# A two-helix binder on a Clp R domain

A phenylalanine sits directly after the first methionine of this Clp R domain-containing protein, offering an aromatic ring at one edge of a site where hydrophobic side chains mingle with charged ones. The starting design, a 63-residue minibinder, meets this site with two helices.

Target: MFERFTDDARQVVGQAGREAAQLRHGQIGTEHLLLAVVAMPHDPSAAVLVEAGLDHAAVRRAVRRLLGGADDAEALAAIGVDLDAVREAVESAFGEGALDAPAEGQESRRRGWFRADAKGGRVPFTPRAKKVLELSLRESLRLKSGRIGVGHLLLGVVREGEGLGARIIADHGLDFAALRRAVDATLS

Starting binder: DEKEKKELIKILQELLEDAAEEEKNNGGGSEDDEYLFEQLVDIAKSIAGDSEEFEEFLRRLRR

This is the structural model for those sequences.
Amino acid sequence: MFERFTDDARQVVGQAGREAAQLRHGQIGTEHLLLAVVAMPHDPSAAVLVEAGLDHAAVRRAVRRLLGGADDAEALAAIGVDLDAVREAVESAFGEGALDAPAEGQESRRRGWFRADAKGGRVPFTPRAKKVLELSLRESLRLKSGRIGVGHLLLGVVREGEGLGARIIADHGLDFAALRRAVDATLS
Amino acid sequence: DEKEKKELIKILQELLEDAAEEEKNNGGGSEDDEYLFEQLVDIAKSIAGDSEEFEEFLRRLRR
């Protein structure tokens, strides 16, 4: 199914959902797509990031630092504040004043999983994460690739440019133009 | 631009038709494939807007 997508690209989309669930986040953002990409370090395109020091552990630490722990999300939800609104505020104000990950007890992490109830982690994509998927299709057209691979998804994150996925890459000190050229080379 | 938009809609329609036909013949895909299908439908709707042509495509797809 979806033969235009490579097997690994299809896995990135599903893995992003699993990454969000493991962090007890209520939506799949561009940061979770980035996590899923670097979860495949043997993919030539993902290897560009991993060899530059943005492996899965590093990206996951950056995500937790920016969005905080699941207890902040639960506390906000209990008073009617949506974590998606928090994510948008963090993305708008990124740099200074980004949320730190709180040190919370294990009990509070279970409260954040209410969106992963009986179905287990099936959460929606944010608008920016959907834009990443659209842009990956446009990148396959630009490169005349015929298929959408992990590298096109990564190029989608970079081209989207405003979400936490792109900000994590930028904060690591990677130049987007150089990164695009390196990833393009893996897809030719 | 409008040319790229039309090309993208065509690719999305092809992807969705292929997935729907395979589901009909083989009884559905993996959880990852189901997730991707949902996102591709949303993306196609976002690009096509309120297009009557696209809404008719969705009706045909569900037959």

Every structure described here is computed, and every statement about binding is a prediction, not a measurement. Each mutant is made from the incumbent, the best design so far, and compared with it. All edits are to the binder.

## The hydrophobic faces of the two helices

L36F+I47F lowers predicted affinity sharply. In the incumbent, Leu36 of the second helix nestles among target Phe2, Phe5, Arg10 and Val13, while Ile47 rests against target Glu134. The mutant cannot be placed reliably on the target. Crowding by a larger ring is plausible, but the pair does not show which edit is responsible.

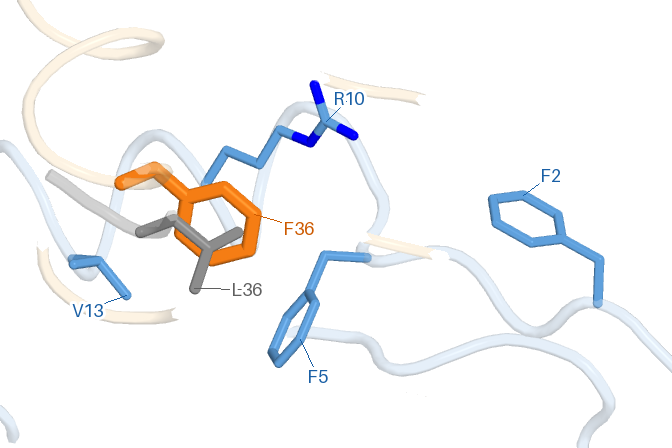
L36F beside target Phe2, Phe5, Arg10 and Val13, with the old side chain gray, the new one orange and target residues blue. Throughout, dashed lines are the polar contacts of just the one model drawn; the discussion ignores those that don't recur across predictions.

With L12F, predicted affinity falls steeply. Leu12, on the first helix, lies against target Leu137, and with phenylalanine there no dependable binding mode emerges. Both side chains are hydrophobic, so the position probably selects for size and shape.

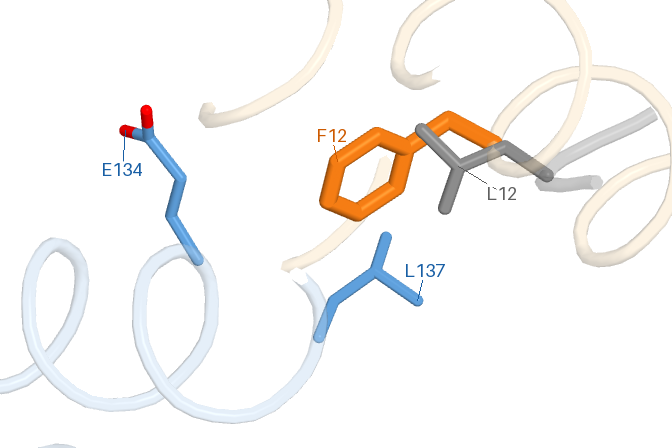
L12F with target Glu134 and Leu137.

I43T brings a fall in predicted affinity. Ile43, on the second helix, spans target Leu133 and Glu134, whereas threonine reaches only Glu134. The shorter, more polar side chain appears to forfeit useful nonpolar contact with the leucine.

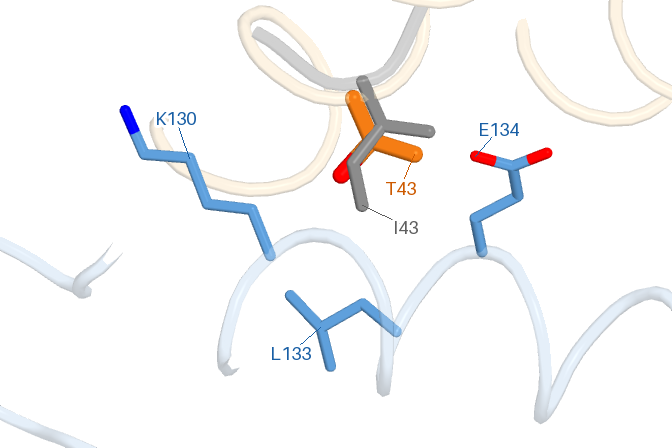
I43T with target Lys130, Leu133 and Glu134.

After L8Y, predicted affinity is far lower. Leu8, on the first helix, fits against target Leu137 and Arg138, but the tyrosine mutant has no trustworthy placement. A rigid ring tipped with a hydroxyl may be hard to accommodate where a compact aliphatic group sat.

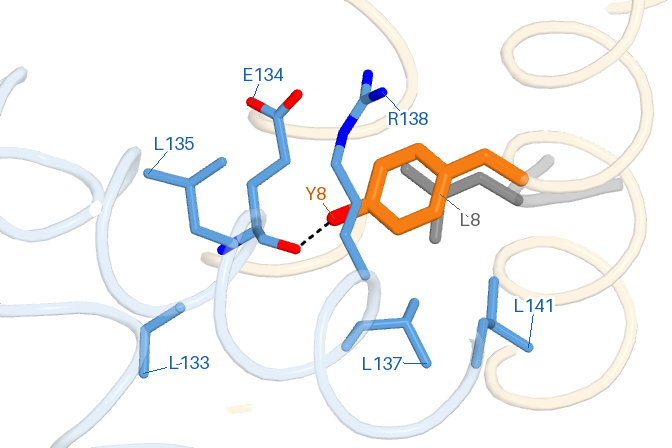
L8Y among target Glu134, Leu137, Arg138 and Leu141.

## Around target Arg122 and Phe125

E34R+E38I leaves predicted affinity about the same. On the second helix, Glu34 only grazes target Arg122, while Glu38 forms a salt bridge with it. Neither replacement keeps a lasting contact with the target, though binder Glu31 now meets Arg122. The bridge seems dispensable, or its loss is offset. The edits are not kept.

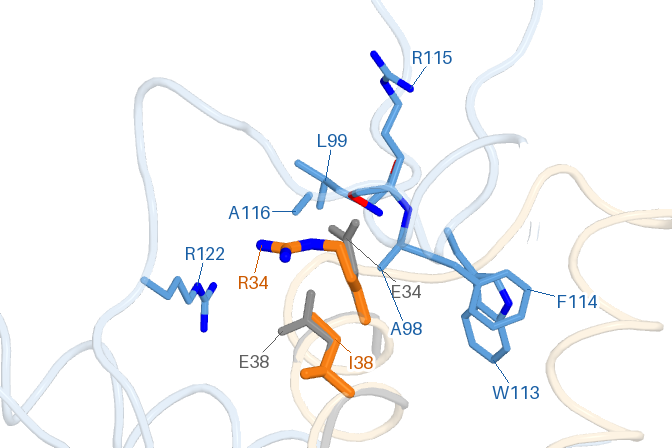
E34R+E38I with target Arg122 and the Trp113 to Ala116 stretch, the old binder laid onto the new pose.

Y35L raises predicted affinity. Tyr35, on the second helix, touches target Ile28, Arg122 and Phe125 and hydrogen-bonds to the backbone of Val123. Leucine gives up that bond and, in this model, touches only Phe125. The shrinking contacts do not explain the gain, though a smaller side chain may let the helix seat more comfortably. This mutant becomes the incumbent.

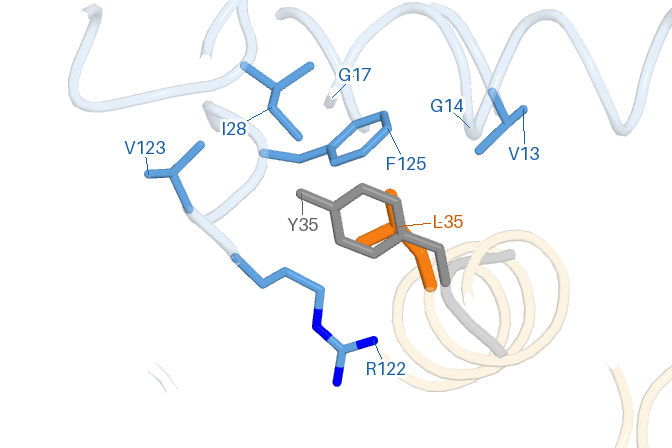
Y35L with target Ile28, Arg122, Val123 and Phe125.

## From target Arg18 to the Leu133 and Leu137 helix

For L12A+D32S, predicted affinity drops a long way. Leu12 had covered target Leu137, and Asp32, on the second helix, had lain against target Gly14 while pairing with Arg18. The binding mode is now uncertain. The edits remove both nonpolar bulk and a complementary charge, and their effects cannot be separated.

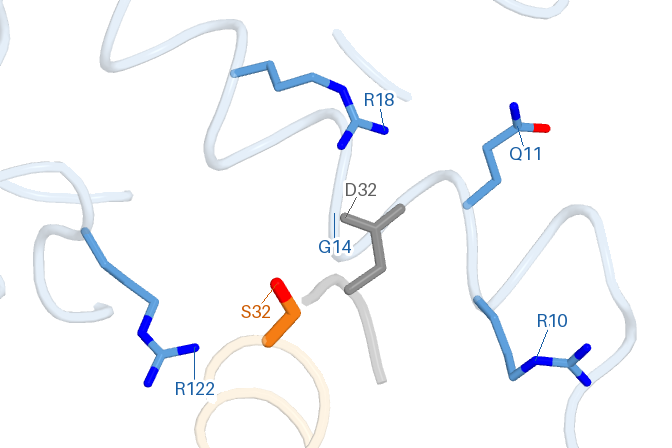
D32S near target Gly14 and Arg18, the mutant laid onto the earlier design's pose.

Predicted affinity rises with Q39A. Gln39, on the second helix, contacts target Phe125 and Leu133, and alanine retains only Phe125. A polar amide is probably a poor match for these hydrophobic neighbours, whereas a methyl group costs little to bury and favors a helix. Ala39 joins Leu35 in the incumbent.

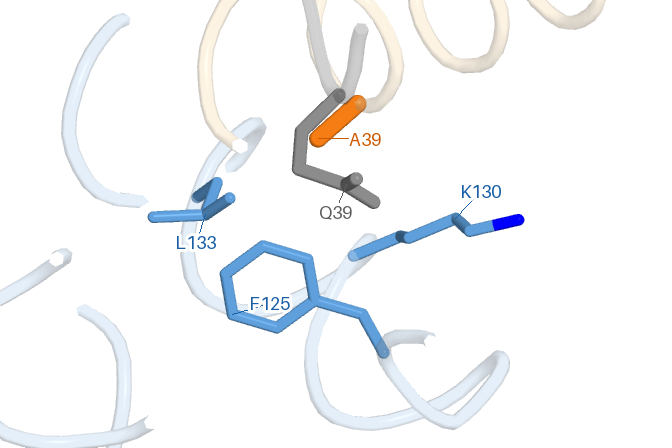
Q39A with target Phe125, Lys130 and Leu133.

## Facing target Phe2

L40F sends predicted affinity down sharply. Leu40, on the second helix, contacts target Phe2 and Phe5. The new ring keeps Phe5 but trades Phe2 for Leu133. On the first helix, Glu7 also parts from target Leu141, and Leu15 from Phe5, suggesting that the added bulk disturbs the seating of both helices.

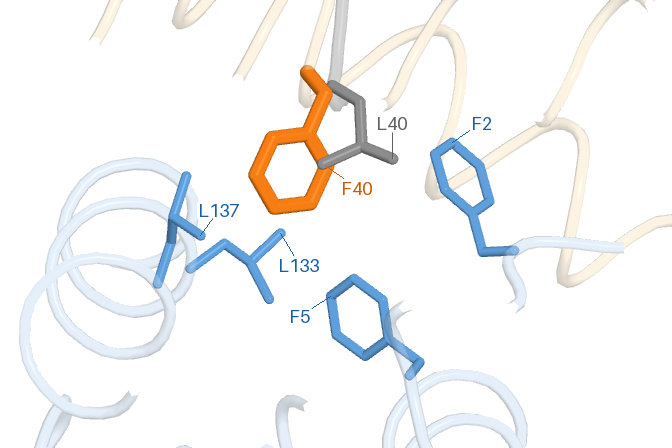
L40F with target Phe2, Phe5, Leu133 and Leu137.

F37D causes a large fall in predicted affinity. Phe37, on the second helix, meets target Phe2, ring against ring, while aspartate makes no persistent target contact. Binder Glu14 picks up Phe2, but binder Ala19 loses Met1 and Phe2, and Glu22 loses Met1. A small charged group apparently cannot replace the hydrophobic cover that holds the target's N-terminus.

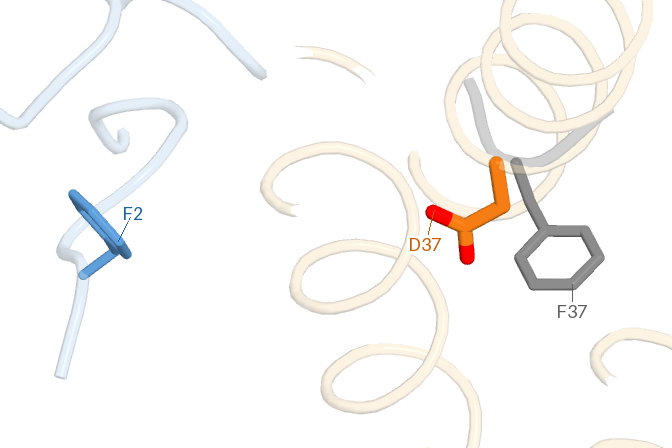
F37D with target Phe2.

## The arginines and the neighbouring leucine contacts

Under E4W, predicted affinity falls heavily. Glu4, near the start of the first helix, lies along target Arg138 and forms a salt bridge with it. Tryptophan still touches the arginine but cannot pair with its charge, so added surface seems a poor substitute for an acid here.

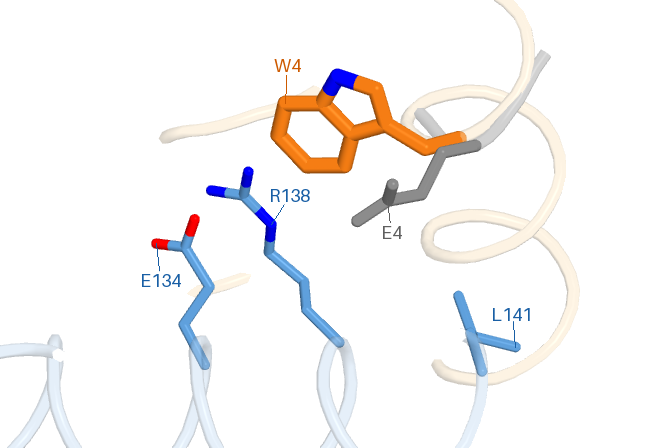
E4W with target Glu134, Arg138 and Leu141.

D33K lowers predicted affinity. Asp33, on the second helix, touches target Met1 and Phe2 and bridges to Arg10. Lysine keeps only Met1, and binder Leu40 loses target Phe5. Replacing an attraction with a like charge near Arg10 is a likely cause.

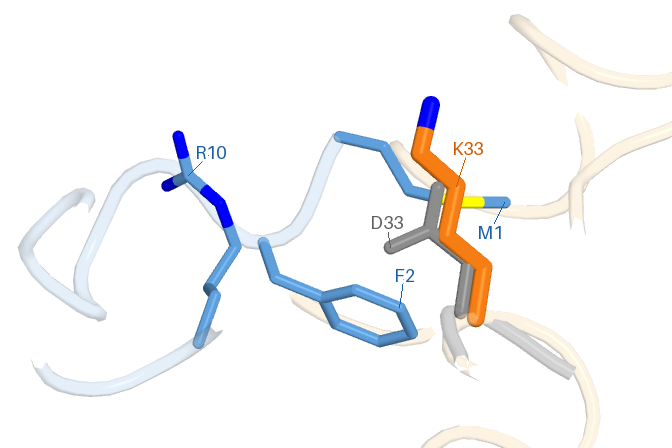
D33K with target Met1, Phe2 and Arg10.

With L36A, the fall in predicted affinity is severe. Leu36 fills the space between target Phe2, Phe5 and Val13, and the alanine mutant finds no convincing pose. A methyl group presumably leaves that space empty. This single edit shows that position 36 matters in its own right.

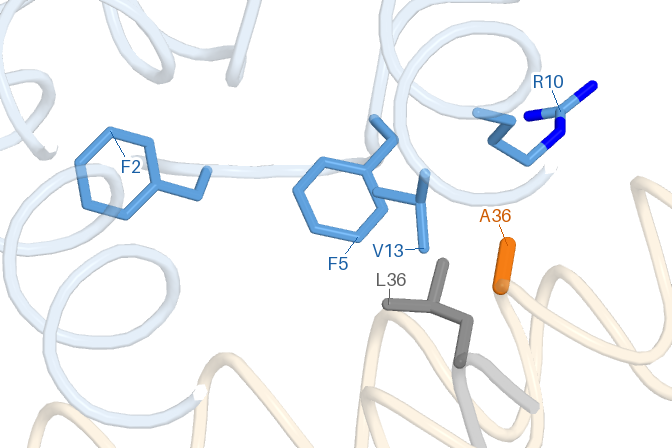
L36A with target Phe2, Phe5, Arg10 and Val13.

Predicted affinity falls with E4L, though less than with tryptophan. The salt bridge from Glu4 to target Arg138 disappears, and leucine merely brushes Arg138 and Leu141. Binder Ile11 gains contact with target Leu137, yet this does not make up the difference. Both replacements point to a preference for the acid in this incumbent.

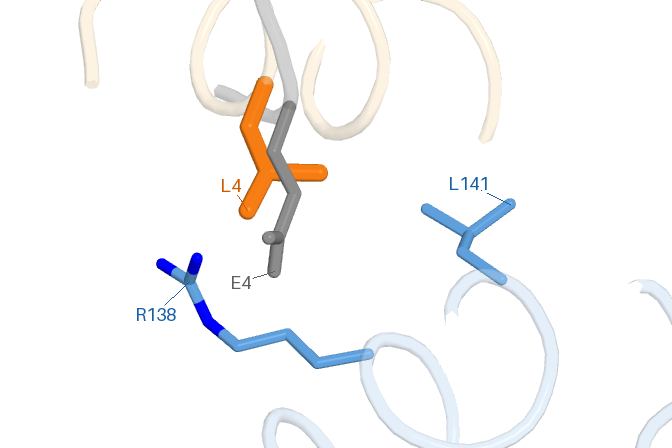
E4L with target Arg138 and Leu141.

## The first helix between target Leu141 and Glu3

I11L+I47V produces a rise in predicted affinity. Ile11 touches target Arg4 and Leu141, whereas Leu11 lies against Leu137 and Leu141. At position 47, valine keeps isoleucine's contact with target Glu134.

The rest of the first helix adjusts too. Leu8 gains target Glu134, Leu15 gains Leu137 while losing Phe2, and Glu14 forms a salt bridge with Arg4. Glu7 leaves target Leu141 and Glu4 loses its bridge to Arg138, so that bridge is not essential in every setting. Fuller coverage of Leu137 may explain the rise, but neither edit can be credited alone. Both enter the incumbent.

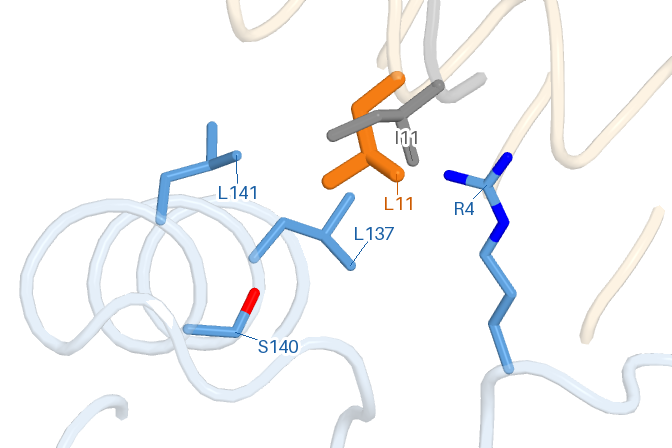
I11L with target Arg4, Leu137, Ser140 and Leu141.

D18Q leaves predicted affinity essentially unchanged. Asp18, on the first helix, has no sustained target contact, while glutamine reaches target Glu3 and hydrogen-bonds to it. Such a bond at the rim may gain little over bonding to water. The incumbent stays.

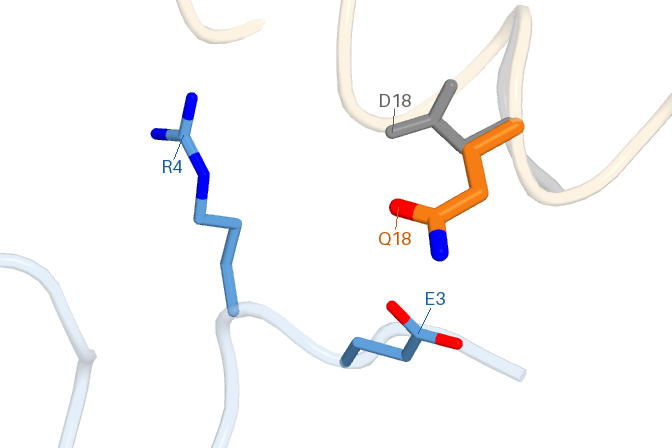
D18Q with target Glu3 and Arg4.

## What the target asks of a binder

The best design carries Y35L+Q39A+I11L+I47V. Its predicted affinity is far above that of the start, and its interface is modelled with confidence.

Final binder: DEKEKKELIKLLQELLEDAAEEEKNNGGGSEDDELLFEALVDIAKSVAGDSEEFEEFLRRLRR

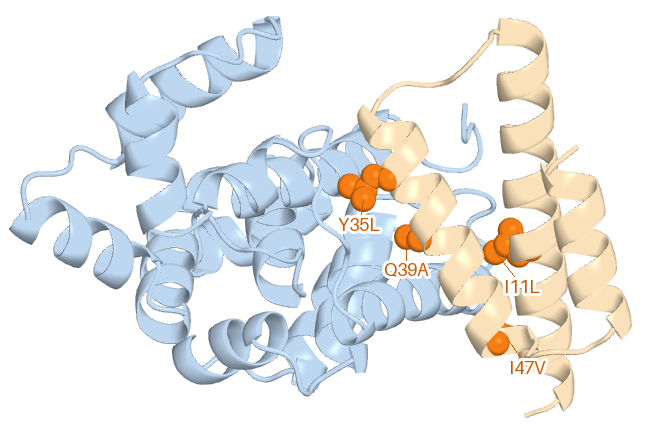
The final complex, with the target pale blue, the binder pale orange and side chains that differ from the start as orange spheres.

The predictions favor closely fitted hydrophobic side chains at two linked patches. Around target Phe2, Phe5 and Val13, binder Leu36, Phe37 and Leu40 carry the interface. Along target Leu133, Leu137 and Leu141, the partners are binder Leu8, Leu11, Leu12, Leu15 and Ile43. Facing target Phe125, modest nonpolar residues are preferred: leucine at 35 and alanine at 39.

At the rim, the models favor keeping acids at binder positions 4 and 33, although neither retains its salt bridge in the final model. That model pairs binder Glu14, Asp32, Glu38 and Asp42 with target Arg4, Arg18, Arg122 and Lys130, respectively, but their separate contributions are untested.

The predictions argue against aromatic rings in place of leucine at binder positions 8, 12 and 40, alanine at 36, polar replacements at 37 and 43, and a positive charge at 33. Across these mutants, the fit of a side chain is a better guide to predicted affinity than the number of contacts it makes.